# Designing a small protein to cover one face of a PaaI family thioesterase

The surface covered here is a mixed one. Two strands present arginines, histidines and a phenylalanine, helices add a tryptophan, a threonine and a glutamate, and loops bring prolines, a lysine and an aspartate. A binder therefore meets greasy patches set among charged groups, mostly positive ones.

The target is a PaaI family thioesterase from an Alcaligenaceae bacterium, and the binder is a 69-residue helical minibinder. Every structure and every outcome below is computed; nothing has been tested in the laboratory.

Target sequence: MNDTEQIPGEPLADSSSQGWREHHPRGLMGTIGPLLSRQEEQGRAFAFQIDERHLNLVGVVHGGTVTALVDQAISTVAWEHNGRSPCLTVQLNMTFLRATSPGETLVARGRVTHQTGSMLFLEGEVRAGDALVATAQAIMKRVSPERLPKD

Starting design: SEFLDYFFPEGSNRFQVSNKIFDYFKERNDYFGLKNEDELFEFLFDAVINGDMDRLYLFLKQYYKEKLQ

Modelled complex:
């Protein structure tokens, strides 16, 4: 059933028609991509459609895959909160709650919970539909764009 | 041109360029073929996440050609 209502946890039938945008960044996120994003009321969500590339040796989604996804979501929320100036991860804690398998779609979201002059504190979560797959807590350091590597 | 050099000073990165573009067009309420501020943000976000500085350059070059010459 892939018409106007999507059952949580099912593969995305047409990511573009549901507001998801595909990204093909260089590096890790592109290698395990495509990376999907969608702007939502609370912040930008990120997603991976899980396949065999994402698995650990036991045959379930690698914790590193889940971590990379939530790190992207948290970092983007931090960036938007910080006046579109990126933040660098100081600490990222993960709690893995549910194994996932090929054919599932993981969606990560983040939110700012506290801030100081130089730091942001964030929470993140990863879901497969309504099922909670992981939670995260992060500390991010604000940096000025000019202090970042040149392009 | 001096216009393009403003956005791409030596040593710039995509975050600096993206922020300058966003501020420039938002301040003028002119999104140059993009529908609104949200579309400008999405265009810039996509370019930033993909590391596509050329897209930003071409956007500005076309704007300069069509609107400022």
């Amino acid at each position: 059933m892939n018409d106007t209502e999507q059952i949580p946890g099912e593969p995305l039938a047409d990511s573009s028609s549901q507001g998801w945008r595909e990204h093909h960044p260089r590096g890790l996120m592109g290698t395990i991509g495509p990376l999907l994003s969608r702007q939502e009321e609370q912040g930008r969500a990120f997603a991976f459609q899980i396949d065999e590339r994402h698995l650990n040796l036991v045959g379930v989604v690698h914790g590193g895959t889940v971590t990379a996804l939530v790190d992207q979501a948290i970092s983007t929320v931090a960036w938007e909160h910080n006046g579109r100036s990126p933040c660098l991860t100081v600490q990222l804690n993960m709690t893995f709650l549910r194994a996932t398998s090929p054919g599932e779609t993981l969606v990560a979201r983040g939110r700012v919970t506290h801030q100081t002059g130089s730091m942001l504190f964030l929470e993140g979560e990863v879901r497969a539909g309504d099922a909670l797959v992981a939670t995260a807590q992060a500390i991010m350091k604000r940096v000025s764009p000019e202090r970042l590597p040149k392009d | 041109s001096e216009f393009l050099d403003y956005f791409f000073p030596e040593g710039s990165n995509r975050f600096q360029v993206s922020n300058k573009i966003f501020d420039y067009f938002k301040e003028r309420n002119d999104y140059f073929g993009l529908k609104n501020e949200d579309e400008l943000f999405e265009f810039l976000f996509d370019a930033v996440i993909n590391g596509d500085m050329d897209r930003l350059y071409l956007f500005l070059k076309q704007y300069y050609k069509e609107k400022l010459q």

In the starting model, the binder's second and third helices do most of the work. On helix 3, Phe45 packs against the target's His23, Arg44, Phe46, Thr76 and Trp79, while Glu42 forms salt bridges with the target's Arg21 and Arg44. At the start of helix 2, Arg14 pairs with the target's Asp151, and Asn19 hydrogen-bonds to the backbone of Arg84.

Each design below was compared with the baseline, the best design up to that point. It replaced the baseline only if its prediction was better.

1. The first design combined Glu2 to Ala on helix 1 with Tyr64 to Glu on helix 4. Together they were predicted to improve binding, and the pair became the new baseline. Neither position touched the target before or after. Elsewhere, the binder's Glu39 gained a salt bridge with the target's Arg21, and Asn50 packed against His24. How such distant mutations would cause this is not clear from the contacts.

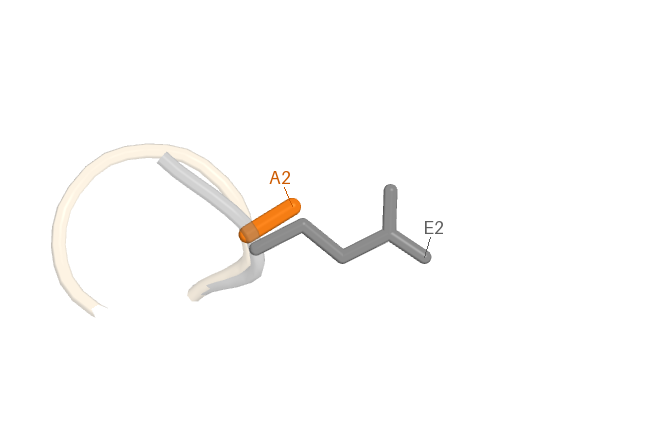
Glu2 to Ala, with the old side chain in gray and the new one in orange; no target residue, which would be blue, is close enough to be drawn. The close-ups each come from a single predicted structure, whose polar contacts are dashed; a bond that most other predictions lack is treated as absent in the text.

2. Next came Phe45 to Trp, in the middle of helix 3. This mutation was predicted to weaken binding greatly, so the baseline stayed. Phe45 had been packed among His23, Arg44, Phe46, Thr76 and Trp79 of the target. With Trp, the model gave no reliable placement to read contacts from. Trp is also aromatic but larger, so it may simply be too big for this site.

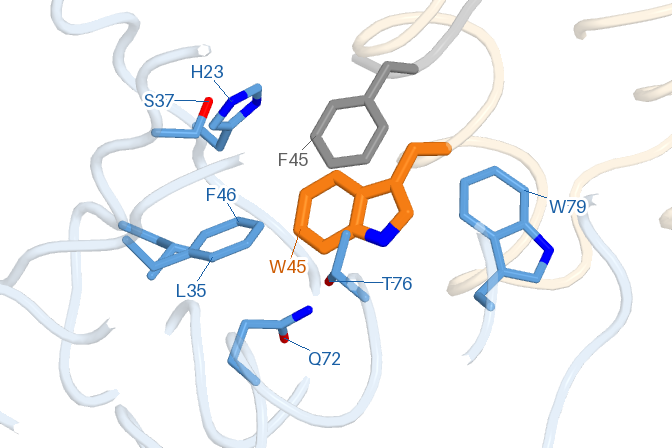
Phe45 to Trp, shown with the target's His23, Phe46, Thr76 and Trp79 among its neighbors.

3. Asn13 to Ser altered the loop just before helix 2. Predicted affinity was lower than the baseline's. The Asn13 side chain had hydrogen-bonded to the backbone of the target's Pro145 and packed on Lys150 and Asp151. Ser13 made only slight contact with Leu148, Pro149 and Asp151. Its shorter side chain probably cannot replace what Asn offered.

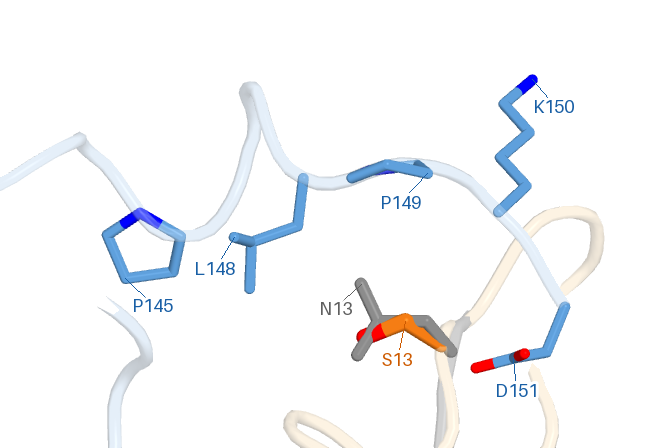
Asn13 to Ser, near the target's Pro145, Leu148, Lys150 and Asp151.

4. Ile49 to His, on helix 3, was expected to hurt binding badly. In the baseline, Ile49 packed against the target's His23 and Phe46. No dependable pose emerged for His49, so its contacts cannot be judged. A likely reason is polarity: His is a poorer match than Ile for a greasy contact with Phe46.

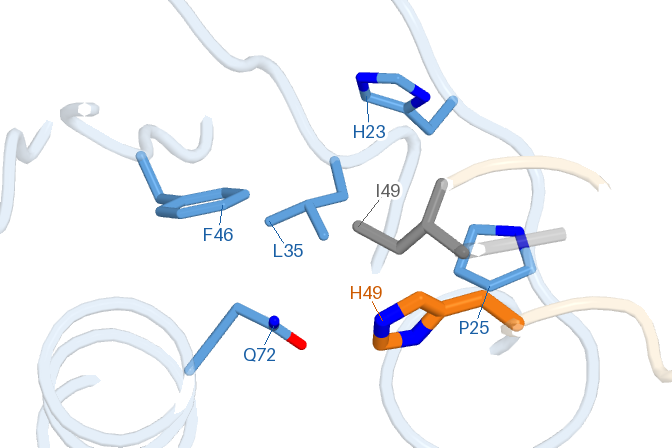
Ile49 to His, with the target's His23, Leu35 and Phe46 nearby.

5. Glu39 to Arg and Phe45 to Val were made together on helix 3, and the pair was predicted to impair binding severely. Arg39 lost the salt bridge with the target's Arg21, and Val45 kept only Arg44 and Trp79 from Phe45's larger set of partners. The whole binder also shifted on the surface. Arg39 brings the same charge as Arg21, and Val is smaller than Phe, but the two effects cannot be separated here.

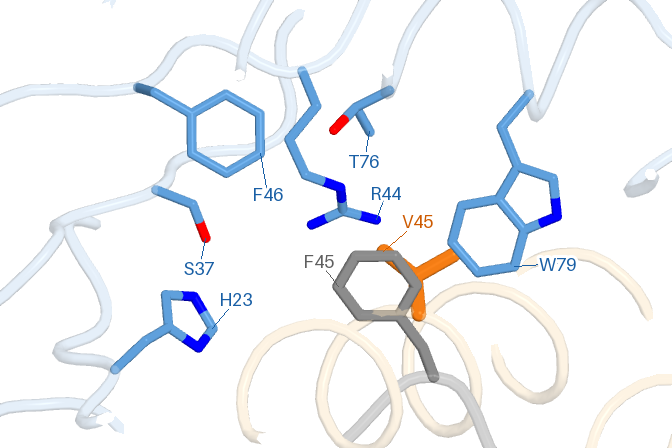
Phe45 to Val, beside the target's His23, Arg44, Phe46, Thr76 and Trp79.

6. Gly11 to Tyr, in the loop before helix 2, was predicted to weaken binding. Gly11 had made only slight contact with the target's Lys150, whereas Tyr11 packed firmly against it. Yet the Glu39 salt bridge with Arg21 and the Asn50 contact with His24 both disappeared. The gain at the edge apparently did not make up for those losses.

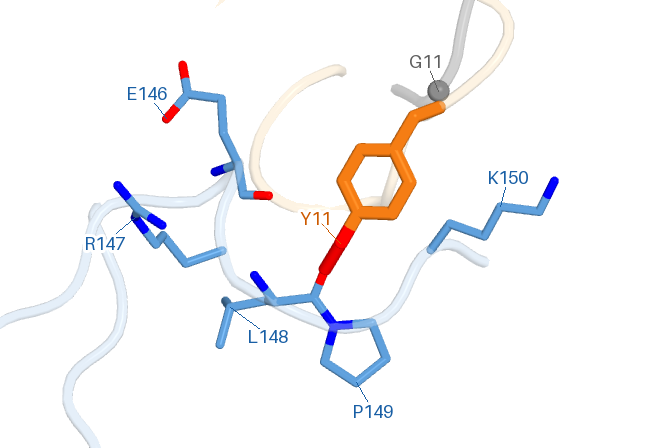
Gly11 to Tyr, near the target's Leu148, Pro149 and Lys150.

7. Two mutations on helix 2, Phe15 to Met and Phe22 to Met, came together, and predicted affinity fell. Met15 kept the target's Pro86 but lost Leu148, while Met22 still packed on Arg84. The backbone hydrogen bond between the binder's Ser12 and Asp151 was also lost. Met lacks the flat aromatic ring of Phe, which may matter here, though the design does not show at which position.

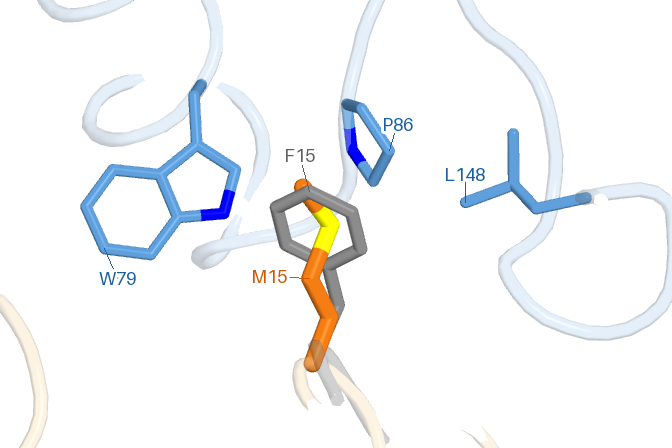
Phe15 to Met, with the target's Trp79, Pro86 and Leu148.

8. Asn19 to Gln, also on helix 2, was expected to hurt binding. The Asn19 side chain had bonded to the backbone of the target's Arg84; the longer Gln19 bonded to the backbone of the neighboring Gly83 instead. Asn13 gained a hydrogen bond to the backbone of Leu148, but Glu39 lost its salt bridge with Arg21. The extra length seems to move the side chain off its preferred partner.

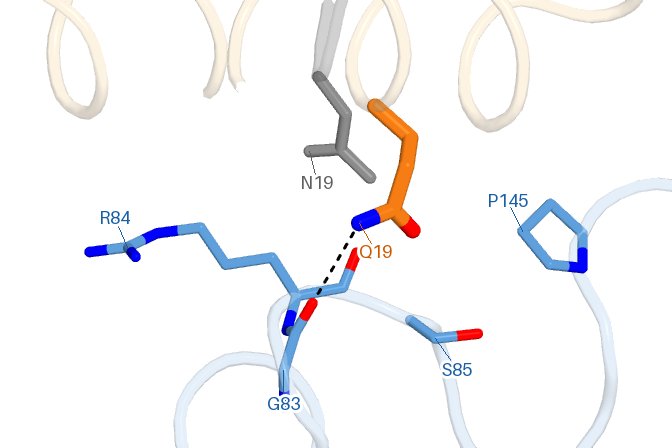
Asn19 to Gln, beside the target's Gly83 and Arg84.

9. Phe45 to Tyr returned to the center of helix 3 and was predicted to impair binding greatly. Tyr is nearly the same shape as Phe but carries a hydroxyl group. Even so, the model lost confidence in the placement, leaving no contacts to compare. The added polar group may be unwelcome among the residues that surrounded Phe45.

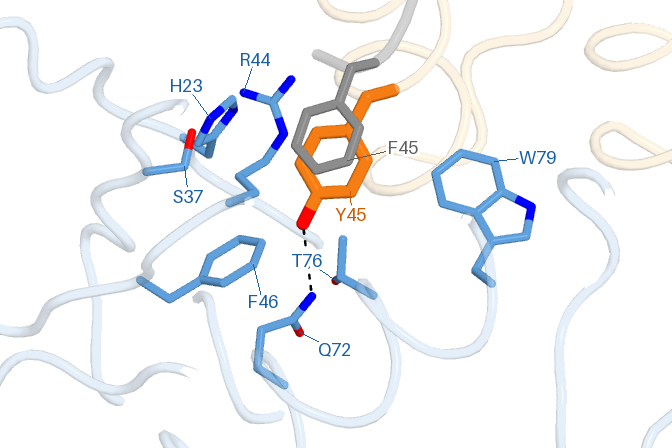
Phe45 to Tyr, with the target's His23, Phe46, Thr76 and Trp79 close by.

10. Glu42 to Gly removed a charged side chain from helix 3, and predicted affinity was far lower. Glu42 had packed on the target's Arg21 and formed salt bridges with both Arg21 and Arg44. Gly42 made little contact with anything. The binder's Asp38 picked up a salt bridge with Arg44, but this evidently was not enough to replace the missing negative charge.

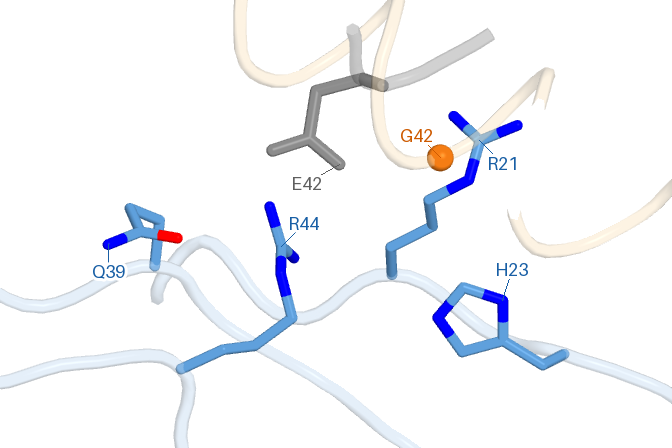
Glu42 to Gly, opposite the target's Arg21 and Arg44.

11. Asn50 to Phe, near the end of helix 3, was predicted to weaken binding sharply. Asn50's side chain had hydrogen-bonded to the backbone of the target's His24. Phe50 packed instead on His23, Pro25 and Leu35, and both Asn19's bond to Arg84 and Glu39's salt bridge with Arg21 were lost. More greasy contact here probably came at the expense of better-placed polar ones.

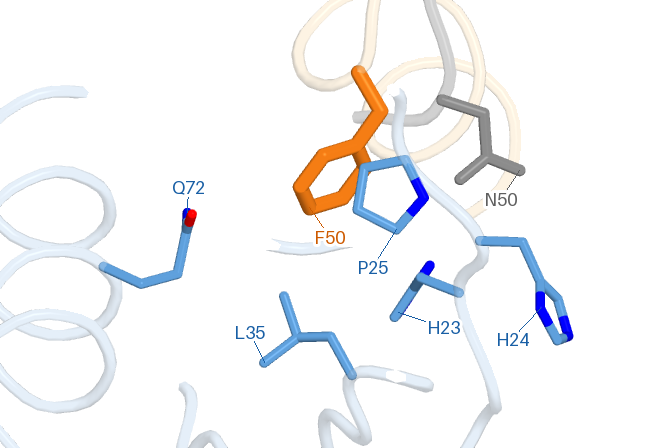
Asn50 to Phe, near the target's His23, His24, Pro25 and Leu35.

12. Ser12 to Lys, in the loop, was paired with Glu42 to Gln on helix 3, and together they were expected to hurt binding severely. Lys12 kept the backbone hydrogen bond with the target's Asp151. Gln42 still packed on Arg21 and hydrogen-bonded to Arg44, but had no charge with which to form salt bridges. That loss is a plausible cause, although the pair leaves the share of each mutation open.

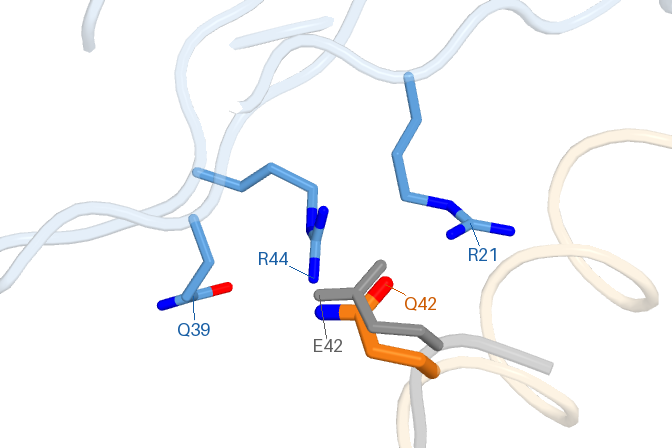
Glu42 to Gln, facing the target's Arg21 and Arg44.

13. Asn19 to Trp put a large aromatic ring on helix 2 and was predicted to impair binding greatly. Asn19's hydrogen bond to the backbone of the target's Arg84 had no counterpart that could be read, because the model gave no trustworthy pose. Trp is much bulkier than Asn, and probably does not fit in its place.

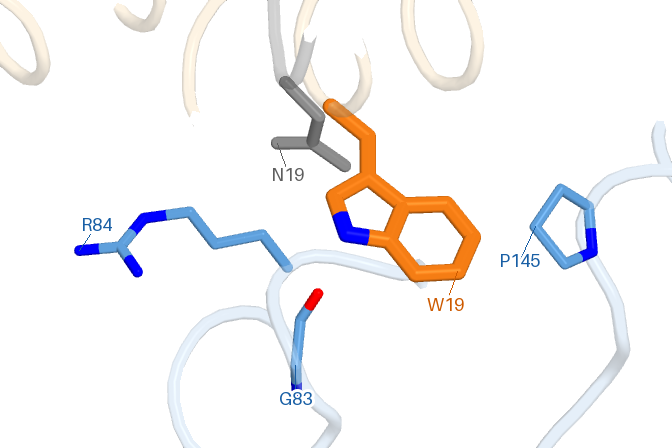
Asn19 to Trp, close to the target's Gly83, Arg84 and Pro145.

14. Ser12 to Asn and Arg14 to Ile were made together where the loop meets helix 2, and predicted affinity dropped steeply. Both original residues had engaged the target's Asp151: Ser12 through its backbone, Arg14 through its backbone and a salt bridge. The new placement was too uncertain to interpret. Ile cannot offer a positive charge to Asp151, which may explain part of the drop, but the mutations were not tested apart.

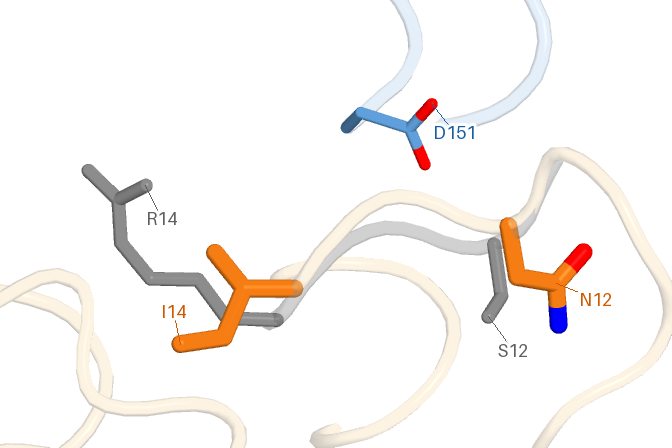
Ser12 to Asn and Arg14 to Ile, beside the target's Asp151.

15. Val48 to Leu, on helix 3, was predicted to strengthen binding, and it joined the baseline. Val48 had no steady contact with the target, while Leu48 packed against Trp79. Phe15 also reached Trp79, and Ile49 added Leu35. Leu's slightly larger greasy side chain likely helps it meet the tryptophan.

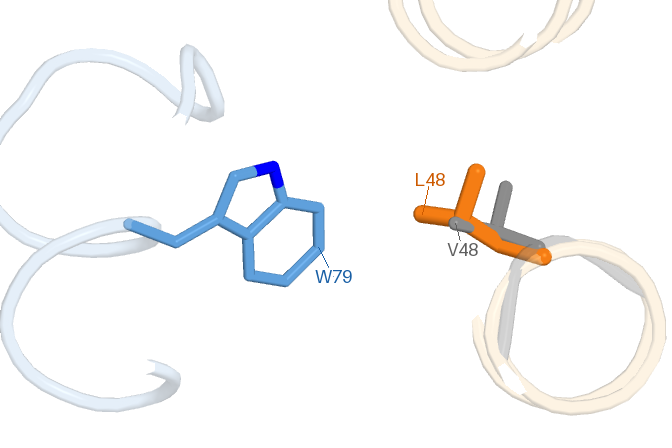
Val48 to Leu, with the target's Trp79.

16. Ser18 to Phe, on helix 2, was expected to help, and it too was carried forward. Ser18 had touched nothing on the target, but Phe18 packed on Trp79 and Arg84. Asn19 gained a further hydrogen bond to Arg84. A large aromatic side chain probably suits this spot because it can cover part of the exposed tryptophan.

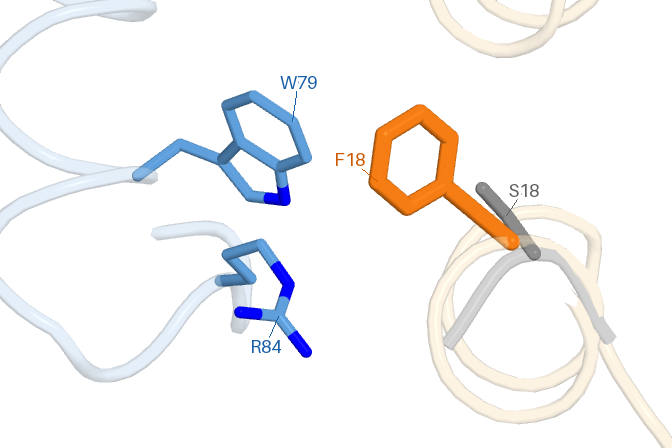
Ser18 to Phe, packed near the target's Trp79 and Arg84.

17. Phe18 to Glu changed that same position again, and predicted affinity was lower than the new baseline's. The contacts with Trp79 and Arg84 vanished, and Glu18 formed no steady ones, not even a salt bridge with Arg84. Phe15 gained contact with Leu148, but the lost aromatic packing seems to have mattered more.

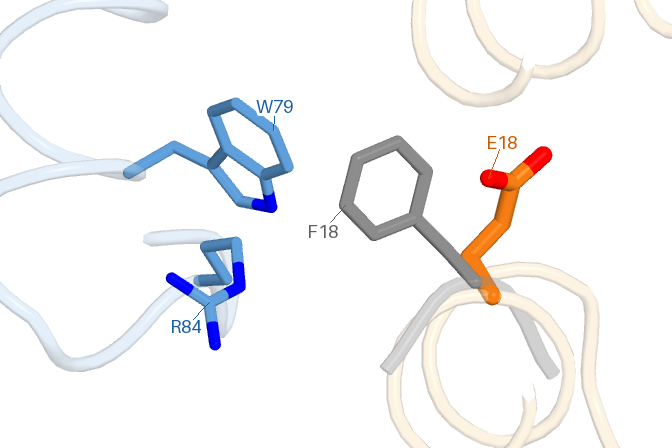
Phe18 to Glu, with the target's Trp79 and Arg84.

18. Ile49 to Ser, on helix 3, was predicted to weaken binding greatly. Ile49 had packed on the target's His23, Leu35 and Phe46. Ser49 packed on Pro25 and made a backbone hydrogen bond with Arg26, while Glu42 lost its salt bridge with Arg21 and Phe45 lost Arg44 and Thr76. A small polar side chain probably cannot fill the greasy role of Ile.

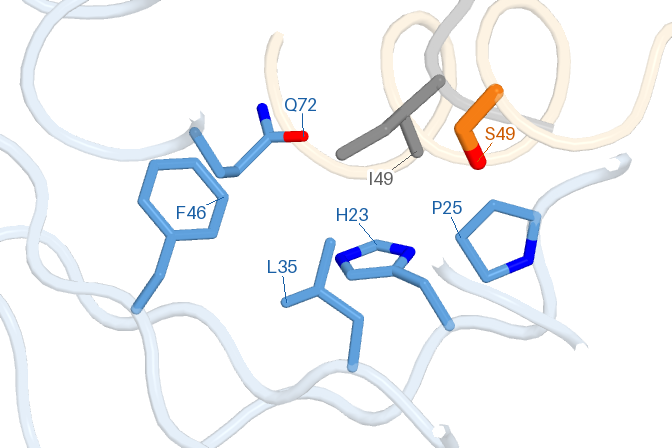
Ile49 to Ser, near the target's His23, Pro25, Leu35 and Phe46.

19. Phe45 to Glu placed a negative charge at the center of helix 3, and binding was predicted to suffer badly. Glu45 did form a salt bridge with the target's Arg44, but it lost His23, Phe46, Thr76 and Trp79. It also sat close to Glu80, which carries the same charge. One salt bridge apparently could not pay for the lost packing and that likely repulsion.

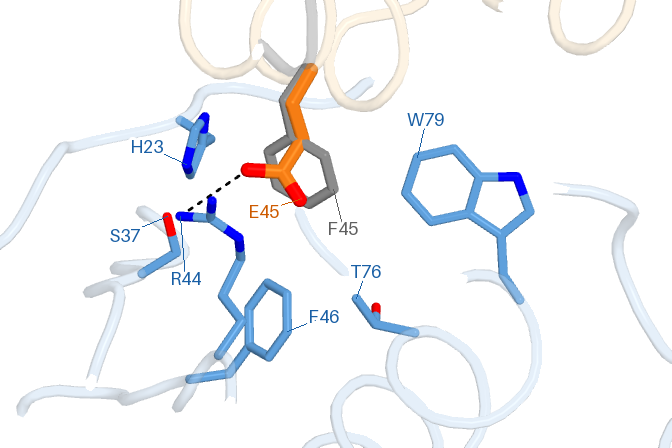
Phe45 to Glu, among the target's His23, Arg44, Phe46, Thr76 and Trp79.

The best design was therefore the one carrying Glu2 to Ala, Tyr64 to Glu, Val48 to Leu and Ser18 to Phe. Its predicted affinity is far higher than the starting design's.

Final design: SAFLDYFFPEGSNRFQVFNKIFDYFKERNDYFGLKNEDELFEFLFDALINGDMDRLYLFLKQYEKEKLQ

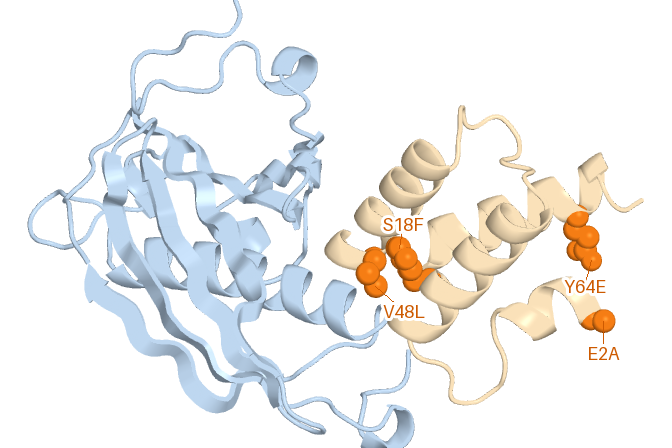
The whole final complex, with the target in pale blue, the binder in pale orange and the side chains that differ from the start as orange spheres.

What does this target want from a binder? The predictions favor a greasy center on helix 3. Position 45 should stay Phe: Trp, Tyr and Glu each fared far worse, as did Val alongside a second mutation. Position 49 calls for a greasy side chain such as Ile, since His and Ser both did badly. Around the target's Trp79, Leu at 48 and Phe at 18 are favored, and Glu at 18 is not.

Around that center, charge and polarity need to match. Position 42 faces Arg21 and Arg44 and favors Glu; Gly did far worse, and so did Gln, though in a paired design. Arg14 offers the charge that Asp151 calls for, but its replacement was only tried together with a change at 12. Asn is favored at 13, 19 and 50, where its side chain could bond to the target's backbone in the starting model; the shorter, longer or bulkier replacements tried there all lowered predicted affinity.

The main things to avoid are polar or oversized groups at the center, lost negative charge opposite the arginines, and new contacts that disturb established ones. Tyr11 and Phe50 both gained packing, yet both designs were predicted to bind less well. The benefit of the changes at 2 and 64 remains unexplained, so it offers no general rule.